# Designing a three-helix minibinder against the PagL barrel

The surface covered by this binder is mostly greasy. Neighbouring strands of the target present Ser38, Ala39, Phe40, Val42 and Tyr44, then Ile65, Leu67, Leu68 and Tyr69, with Trp170 to Lys174 alongside. At one edge, loops add Gly88, Leu93, Ser94, Asn95, Tyr97, Asp98, Phe99 and Phe125, bringing exposed backbone and some polar groups. The target is lipid A 3-O-deacylase (PagL) from Chryseobacterium, an outer-membrane enzyme that removes an acyl chain from lipid A.

Target sequence: MKSLFPILFLLLSGSMLSQIKNDSVFPDRGNMKTSIYSAFLVGYNFSGDAKDNSERWKSGQMHTIELLYAKVFKYGGPHGGSKVYYIGSDLSLSNKYDFFVAPKIGINVGAGLIFGAEIQLQTNFEQFVPRIMPYLGLGGWGGKFYIGYNFRMAKAENLPVNTGHIGLTWAIIKGKDKNKN

The binder is a 75-residue, three-helix minibinder. Helix 1 lays Val8, Leu11, Phe12 and Phe19 across the strands and towards the loops; helix 2 faces the loops with Arg34 and Thr37; helix 3 adds Ile62, Phe65 and Phe68.

Starting design: DDDDDDDVLKLFKRVTSSFIEAFEDAKKAGLSGREATIAGLSSIADLLNKYADDDDDDSDDIRAFASFLRLIASA

Modelled complex:
């Protein structure tokens, strides 16, 4: 389906990248300030290589959204950076396979170029597939456009399980820390 | 409410609860997993739009994500 989803994601990610750039251009002369705030992150994920039962599901395409609560540690200075810890879940979107969720926790670091990893528990409430996904991408301060690689820790033949992962994540709400602004 | 100064956590909990409640209500009504997911996503979109209206927050990102959820739910 031709859709506004790719265009909308690009527009939203551009806004987040502009915000990141603004933070990184403010040098702090005598102190390396650290900002700590909470963020509600949302995202969209795609995979084209999900493994399935070929008679039940043929496309190999897997679509999810993600909802995350994150703590962001933003470091000042000429090169600025961030460390982001998060917890939340993926929610499946396709009508081609049974609904599943993937509760997860994760971390990433960097600005501009980011590196991270997360642990997920993919489940359709009958089967459970623990997964570890290292990833890298572009972004920081909670936002990212990234690629990941899923290492499955168990088998479950009734769940589509992907190896590759492309995702776009951004903050829709950032918390206020009046004591540290 | 253990983290009293964290409005983001409060909203995240409300969003999570809203999805679960709508999903489970739809499943109890005999709807498919897909239909229950749509109900959950629609519930989240409604909550996020109300939050954007009530909070005097001018963040367009909240409304854009709510619209995105509506688009997904209509596909």
């Amino acid at each position: 389906m031709k859709s506004l989803f790719p265009i909308l994601f690009l527009l939203l990610s551009g806004s987040m990248l502009s915000q990141i750039k603004n933070d990184s251009v403010f040098p702090d002369r005598g102190n390396m300030k650290t900002s700590i705030y909470s963020a509600f992150l949302v995202g969209y994920n795609f995979s084209g290589d999900a493994k399935d039962n070929s008679e039940r599901w043929k496309s190999g395409q897997m679509h999810t959204i993600e909802l995350l609560y994150a703590k962001v540690f933003k470091y000042g200075g000429p090169h600025g950076g961030s460390k982001v810890y998060y917890i939340g879940s993926d929610l499946s979107l396709s009508n081609k396979y049974d609904f599943f969720v993937a509760p997860k926790i994760g971390i990433n670091v960097g600005a501009g170029l980011i590196f991270g990893a997360e642990i997920q528990l993919q489940t359709n409430f009958e089967q459970f597939v623990p997964r570890i996904m290292p990833y890298l991408g572009l972004g920081g301060w909670g936002g990212k456009f990234y690629i990941g690689y899923n290492f499955r820790m168990a088998k479950a033949e009734n769940l589509p399980v992907n190896t590759g992962h492309i995702g776009l994540t951004w903050a829709i709400i950032k918390g206020k820390d009046k004591n540290k602004n | 409410d253990d983290d009293d100064d964290d409005d983001v956590l409060k909203l995240f909990k409300r969003v999570t609860s809203s999805f679960i409640e709508a999903f489970e209500d739809a499943k109890k009504a005999g709807l498919s997993g897909r239909e229950a997911t749509i109900a959950g996503l629609s519930s989240i979109a409604d909550l996020l739009n109300k939050y954007a209206d009530d909070d005097d927050d001018d963040s367009d990102d909240i409304r854009a994500f709510a619209s995105f959820l509506r688009l997904i739910a209509s596909a």

The structures and binding effects described here are computed; they are plausible, but nothing was measured. Each variant is compared with the incumbent, the best design up to that point.

## 1. F12L

The first variant carried the mutation F12L in the middle of helix 1. It was far less likely to bind, by the model, so the starting design remained the incumbent. The binder's Phe12 had packed against the target's Phe40, Leu67, Leu68 and Tyr69. Leu12 was not placed reliably enough for its contacts to be read. The loss of a broad aromatic ring from a greasy patch may be the cause.

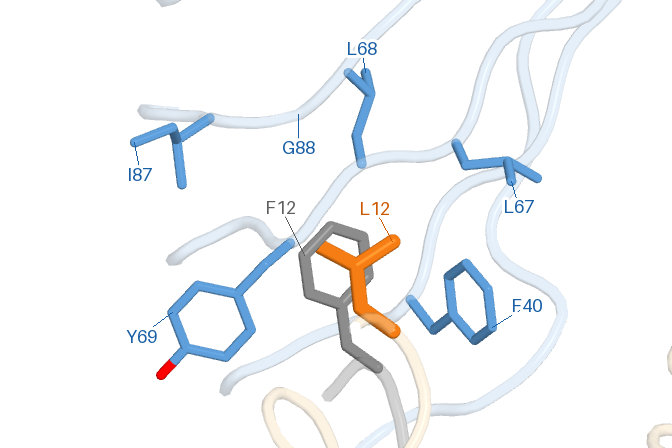
Close-up of F12L, old side chain gray and new one orange, with target residues (blue) including Phe40, Leu67, Leu68 and Tyr69. These views use one predicted model apiece and draw its polar contacts as dashes; the description keeps to bonds found in a majority of the models.

## 2. T37R

Next came T37R, on the side of helix 2 that faces the target's loops. This variant was a better predicted binder and became the incumbent. Thr37 had touched only the target's Phe99. Arg37 kept that contact, packed on Leu93, and hydrogen-bonded to Asn95 and to the backbone of Leu93 and Ser94. Its longer, charged side chain probably suits a loop rich in polar groups.

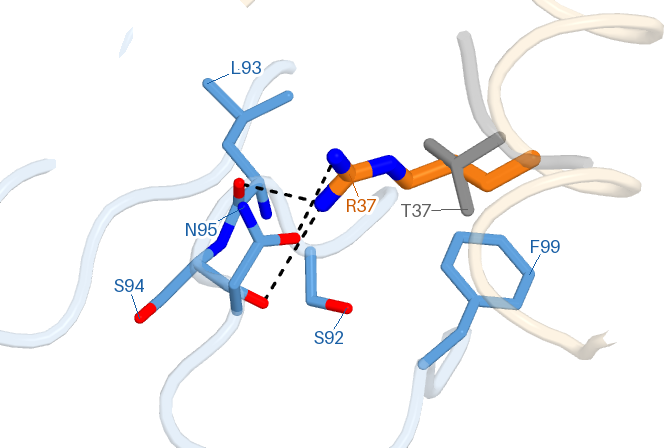
Close-up of T37R beside target residues Ser92, Leu93, Ser94, Asn95 and Phe99.

## 3. L41Q

L41Q lies one helical turn beyond Arg37. The model predicted essentially unchanged binding, and the incumbent stayed. Leu41 had only grazed the target's Ile65, Leu91 and Leu93; Gln41 grazed Leu93 alone, while Arg37 lost its hydrogen bond to the Leu93 backbone. With so little contact at the outset, the side chain at 41 probably contributes little.

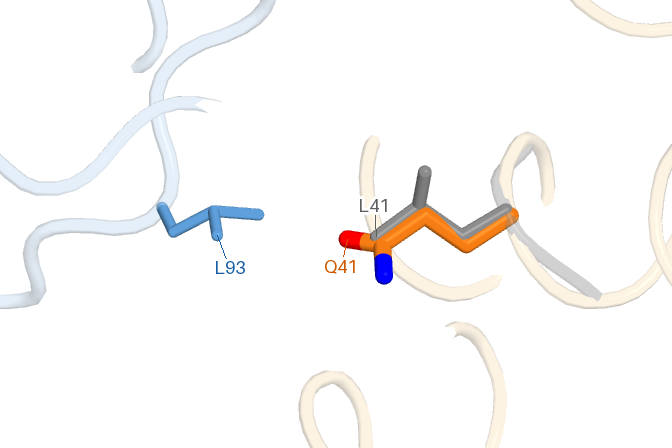
Close-up of L41Q near target residue Leu93, with the old binder laid onto the new pose.

## 4. L9K

In this variant, L9K replaced a greasy residue near the start of helix 1 with a charged one. It was predicted to bind about as well as the incumbent, which was kept. Both Leu9 and Lys9 packed against the target's Tyr69. Lysine's long hydrocarbon stretch can cover an aromatic ring much as leucine does, which may explain the tie.

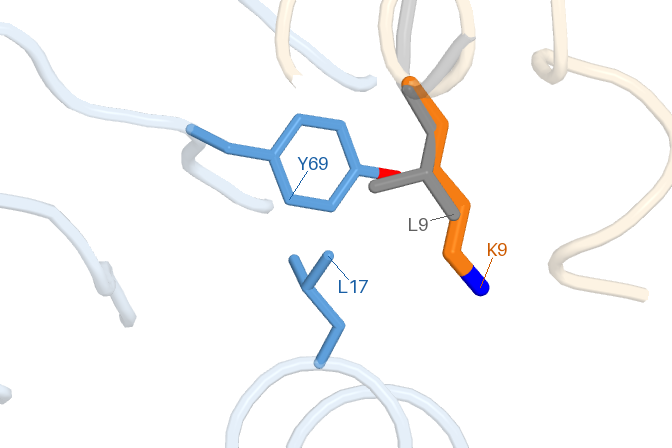
Close-up of L9K near target residues Leu17 and Tyr69, with the old binder laid onto the new pose.

## 5. F19Q

F19Q changed the residue at which helix 1 approaches the loops. By the model, the variant was far less likely to bind, and it was set aside. Phe19 had packed on the target's Leu91 and Phe99; Gln19 kept Leu91 but lost Phe99. Elsewhere, Phe12 gained Gly88 and Arg37 lost its hydrogen bond to Asn95. A polar, non-aromatic side chain is probably a poor replacement between two greasy residues.

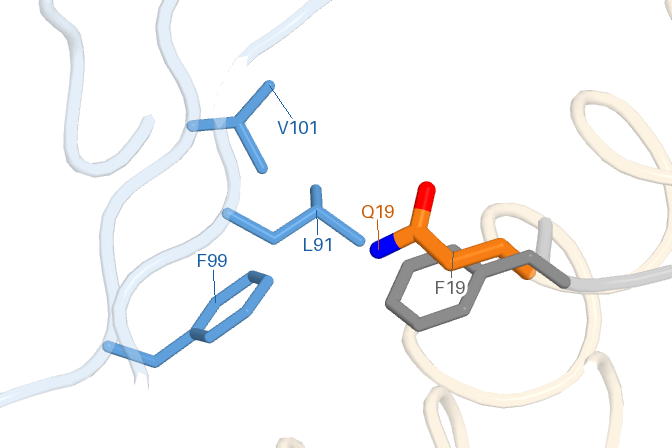
Close-up of F19Q beside target residues Leu91, Phe99 and Val101.

## 6. R37K

R37K returned to the loop-facing position, exchanging one positive charge for another. Predicted binding was level with the incumbent's, so Arg37 stayed. Lys37 still packed on the target's Phe99 and hydrogen-bonded to Asn95 and the Leu93 backbone, but it gave up the Ser94 backbone and its packing on Leu93. Phe68 of the binder gained Ile65. A long, positively charged side chain may be what matters most here.

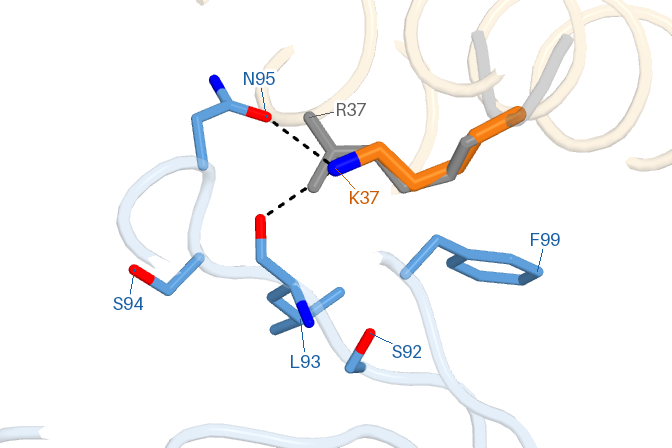
Close-up of R37K beside target residues Ser92, Leu93, Ser94, Asn95 and Phe99.

## 7. D4E

D4E altered the acidic tail ahead of helix 1. The variant was neither more nor less likely to bind, by the model, and the incumbent stood. Neither Asp4 nor Glu4 held a steady contact with the target, and the charge was the same. Phe65, far along the binder chain, lost its packing on Trp170, a shift that the mutation does not obviously explain.

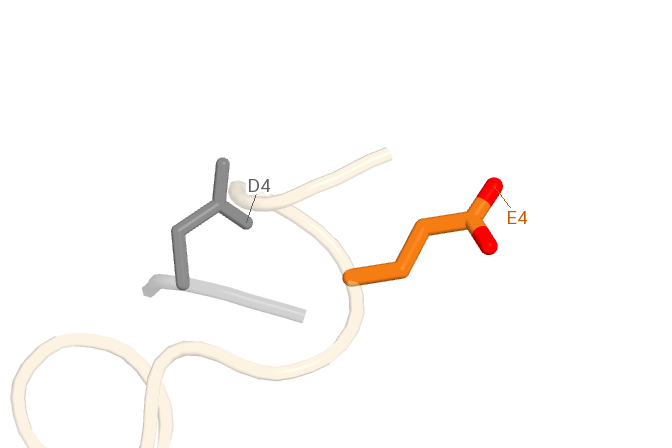
Close-up of D4E, with the old binder laid onto the new pose and no target residue close enough to be drawn.

## 8. F12L, now alongside Arg37

F12L was tried again, this time in the incumbent carrying Arg37. The variant was once more a far poorer predicted binder, and Phe12 was retained. Leu12 could now be placed: it packed on the target's Phe40, Leu67 and Tyr69 but missed Leu68. The binder's Asp58 gained Ile172, Ile173 and a hydrogen bond to the Lys174 backbone, without rescuing the prediction. Leucine's smaller, non-aromatic side chain again looks like the likeliest weakness.

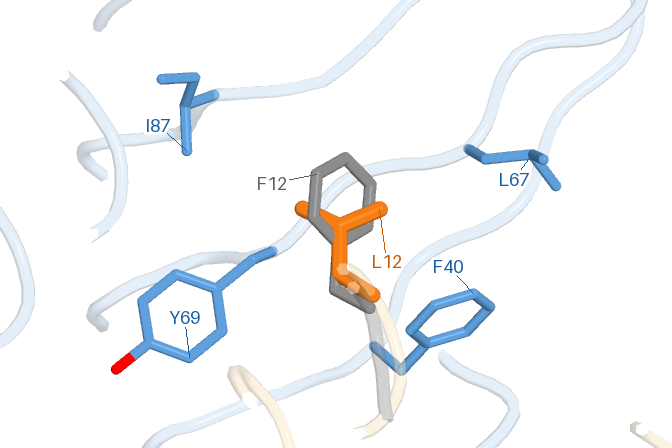
Close-up of F12L near target residues Phe40, Leu67, Tyr69 and Ile87, with the old binder laid onto the new pose.

## 9. R34T

R34T shortened a side chain on helix 2, one turn before Arg37. Predicted binding hardly moved, and the incumbent was unchanged. Arg34 had packed on the target's Asn95, whereas Thr34 only skimmed it. The original arginine was perhaps contributing little, since losing most of its contact cost nothing noticeable.

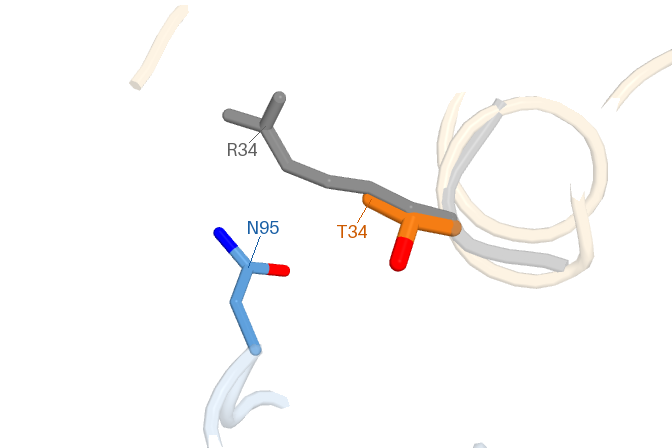
Close-up of R34T near target residue Asn95, with the old binder laid onto the new pose.

## 10. V8L

V8L enlarged a side chain near the start of helix 1. The mutation was predicted to impair binding badly, and Val8 was kept. Val8 had packed on the target's Ser38, Ala39, Phe40 and Tyr69; Leu8 lost Phe40 and picked up Ile173, while Leu11 lost Ile173. The acidic tail gained contacts: Asp1 hydrogen-bonded through its backbone to Lys178, and Asp5 bonded to Ser38 and formed a salt bridge with Lys71. The bulkier leucine may fit poorly here, whatever the tail gained.

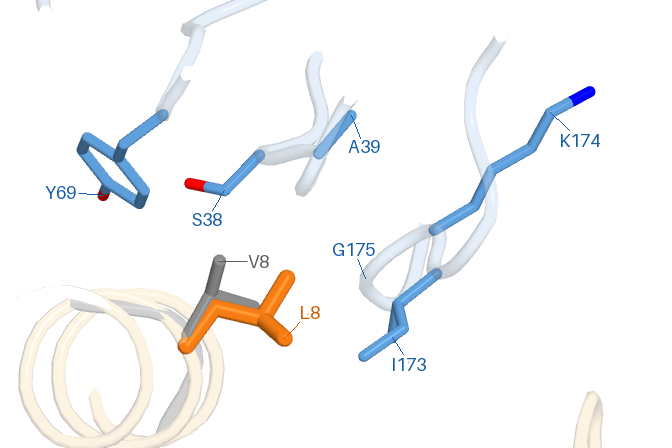
Close-up of V8L near target residues including Ser38, Ala39, Tyr69 and Ile173, with the old binder laid onto the new pose.

## 11. F12H

F12H placed a more polar ring at the centre of helix 1. This variant matched the incumbent in predicted binding and did not replace it. His12 packed on the target's Phe40, Leu68 and Tyr69, and exchanged packing on Leu67 for a hydrogen bond to that residue's backbone. Asp5 also gained Ser38 and a salt bridge with Lys71. Histidine keeps an aromatic ring, as leucine does not, and that may be why it was tolerated.

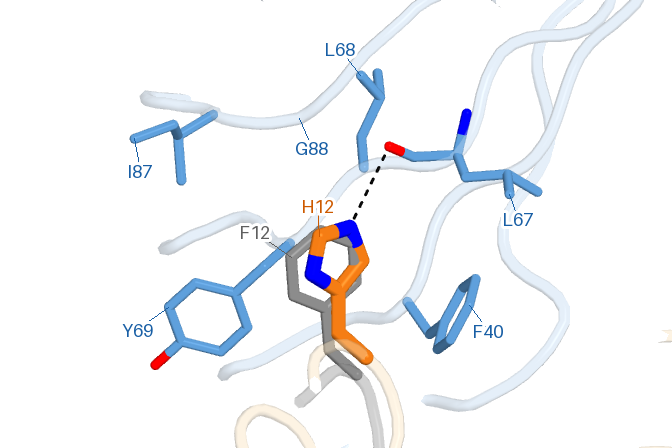
Close-up of F12H beside target residues including Phe40, Leu67, Leu68 and Tyr69.

## 12. L9H

L9H put a ring at the position where lysine had been tried. The model saw no real difference, so Leu9 stayed. Both Leu9 and His9 packed on the target's Tyr69, the only contact at this position. Several kinds of side chain can apparently cover that tyrosine.

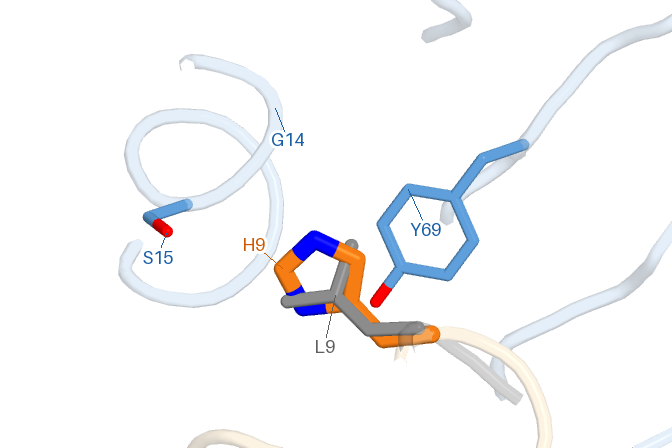
Close-up of L9H near target residues Gly14, Ser15 and Tyr69, with the old binder laid onto the new pose.

## 13. R34A

R34A cut the side chain on helix 2 back to a methyl group. Predicted binding was again about equal to the incumbent's, which was retained. Ala34 merely brushed the target's Asn95, on which Arg34 had packed. As with threonine, the lost contact seems to have been worth little.

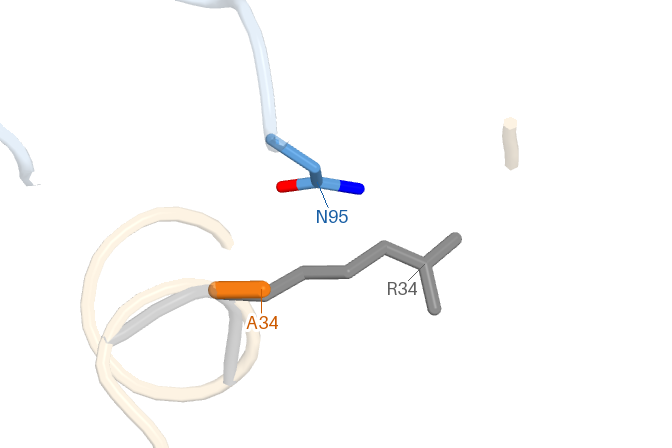
Close-up of R34A near target residue Asn95, with the old binder laid onto the new pose.

## 14. R34N

R34N introduced a short amide at the same position. The variant was more likely to bind, by the model, and became the new incumbent, now carrying both Asn34 and Arg37. Asn34 kept the packing on the target's Asn95, added Phe99, and hydrogen-bonded to the Tyr97 backbone. Neither threonine nor alanine had made those additional contacts, so they are a reasonable explanation for the gain.

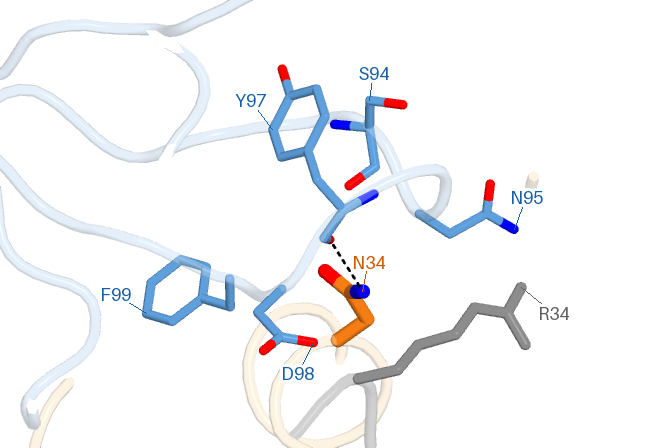
Close-up of R34N beside target residues Ser94, Asn95, Tyr97, Asp98 and Phe99.

## 15. I62V

I62V trimmed one carbon from a greasy residue on helix 3. Predicted binding stayed about the same, as did the incumbent. Ile62 and Val62 both packed on the target's Ile172 and Ile173. The change in size was probably too small to matter.

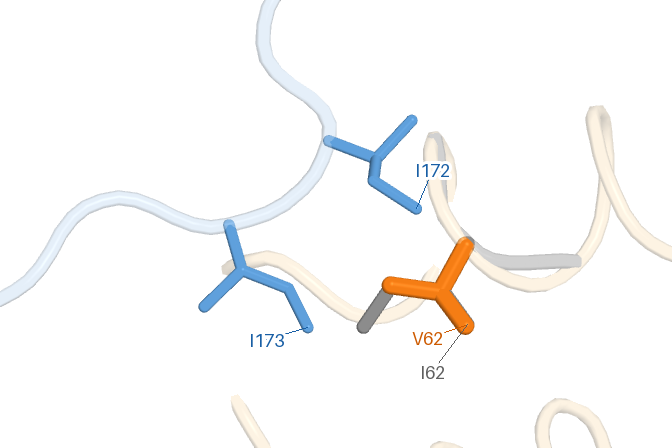
Close-up of I62V near target residues Ile172 and Ile173, with the old binder laid onto the new pose.

## 16. V8P

V8P brought proline into the start of helix 1. The variant was on a par with the incumbent, by the model, and Val8 remained. Pro8 kept all four of valine's target contacts and added Ile173, Lys174 and Gly175. Against that, Leu11 and Ile62 lost Ile173, and Phe12 exchanged Leu67 for Gly88. These gains and losses may roughly cancel.

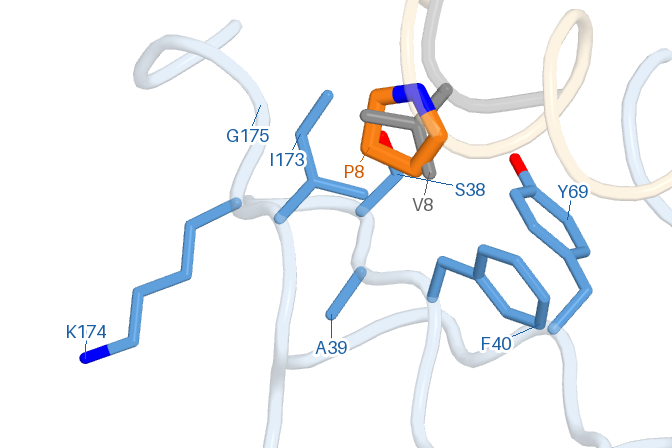
Close-up of V8P near target residues including Ser38, Phe40, Tyr69 and Ile173, with the old binder laid onto the new pose.

## 17. N34M

N34M replaced the incumbent's amide with a longer, greasy side chain. It was a poorer predicted binder, and Asn34 was kept. Met34 still packed on the target's Asn95 but lost both Phe99 and the hydrogen bond to the Tyr97 backbone. Methionine's side chain is ill suited to replacing that polar contact, a likely reason for the decline.

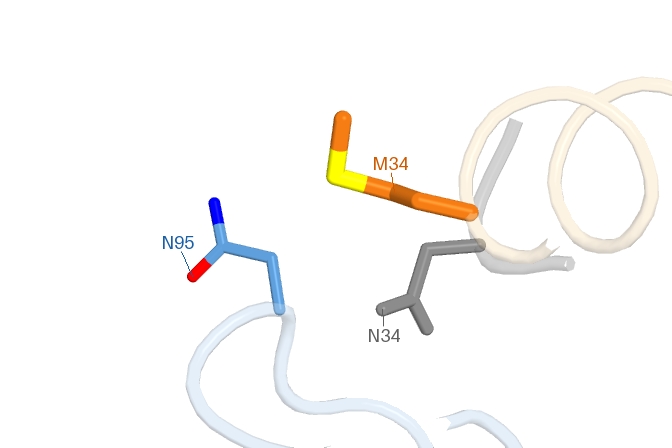
Close-up of N34M near target residue Asn95, with the old binder laid onto the new pose.

## 18. S74A

S74A, the last variant, changed the next-to-last residue of helix 3. It was predicted to make no appreciable difference, and the incumbent stood. Neither Ser74 nor Ala74 held a steady contact with the target, which fits the flat result.

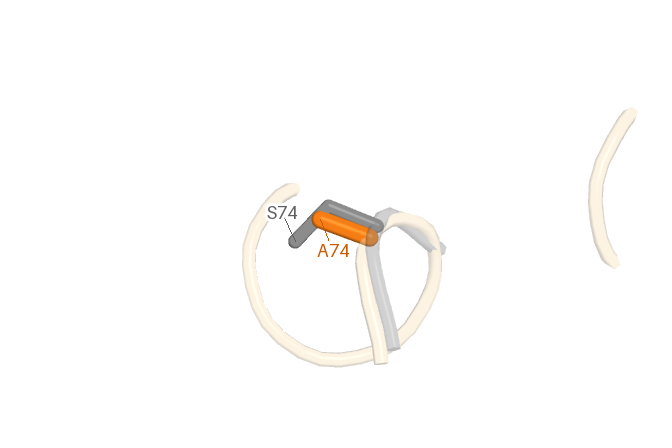
Close-up of S74A, with the old binder laid onto the new pose and no target residue close enough to be drawn.

## What this target wants from a binder

The best design carries two mutations, T37R and R34N, and was a far better predicted binder than the starting design.

Final design: DDDDDDDVLKLFKRVTSSFIEAFEDAKKAGLSGNEARIAGLSSIADLLNKYADDDDDDSDDIRAFASFLRLIASA

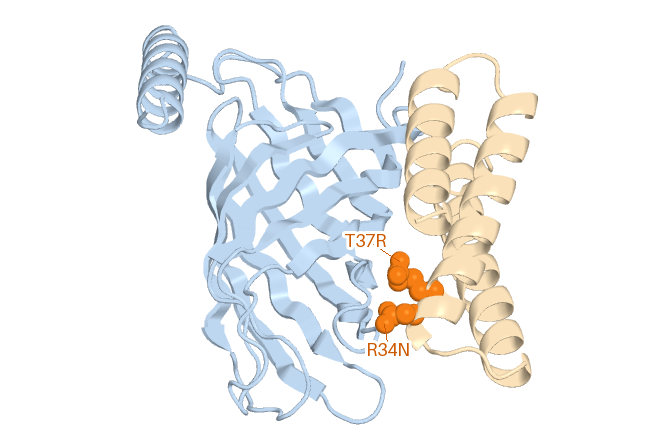
The whole final complex, target pale blue and binder pale orange, with the side chains that differ from the start shown as orange spheres.

The predictions favor a greasy helix 1 against the strands. Position 12 wants an aromatic ring over Phe40, Leu68 and Tyr69: phenylalanine and histidine were level, while leucine was far worse in both backgrounds. Position 19 favors phenylalanine between Leu91 and Phe99; glutamine, the only alternative tried, was much poorer. Position 8 accepts valine or proline but not leucine, so added bulk there is best avoided.

Beside the loops, the predictions favor polar side chains that reach exposed backbone. Position 37 wants a long, positively charged residue, with arginine and lysine about equal. Position 34 wants asparagine, which engages Asn95, Phe99 and the Tyr97 backbone; arginine, threonine and alanine lacked that combination, and methionine lost it.

Positions 9 and 62 tolerated the changes tried, as did 4, 41 and 74, where contact was slight or absent. Leu11, Phe23 and Phe65 also touch the target but were never varied, so their importance remains open. Finally, new contacts elsewhere are no guarantee: V8L and the second F12L both gained some, yet were predicted to bind far less well.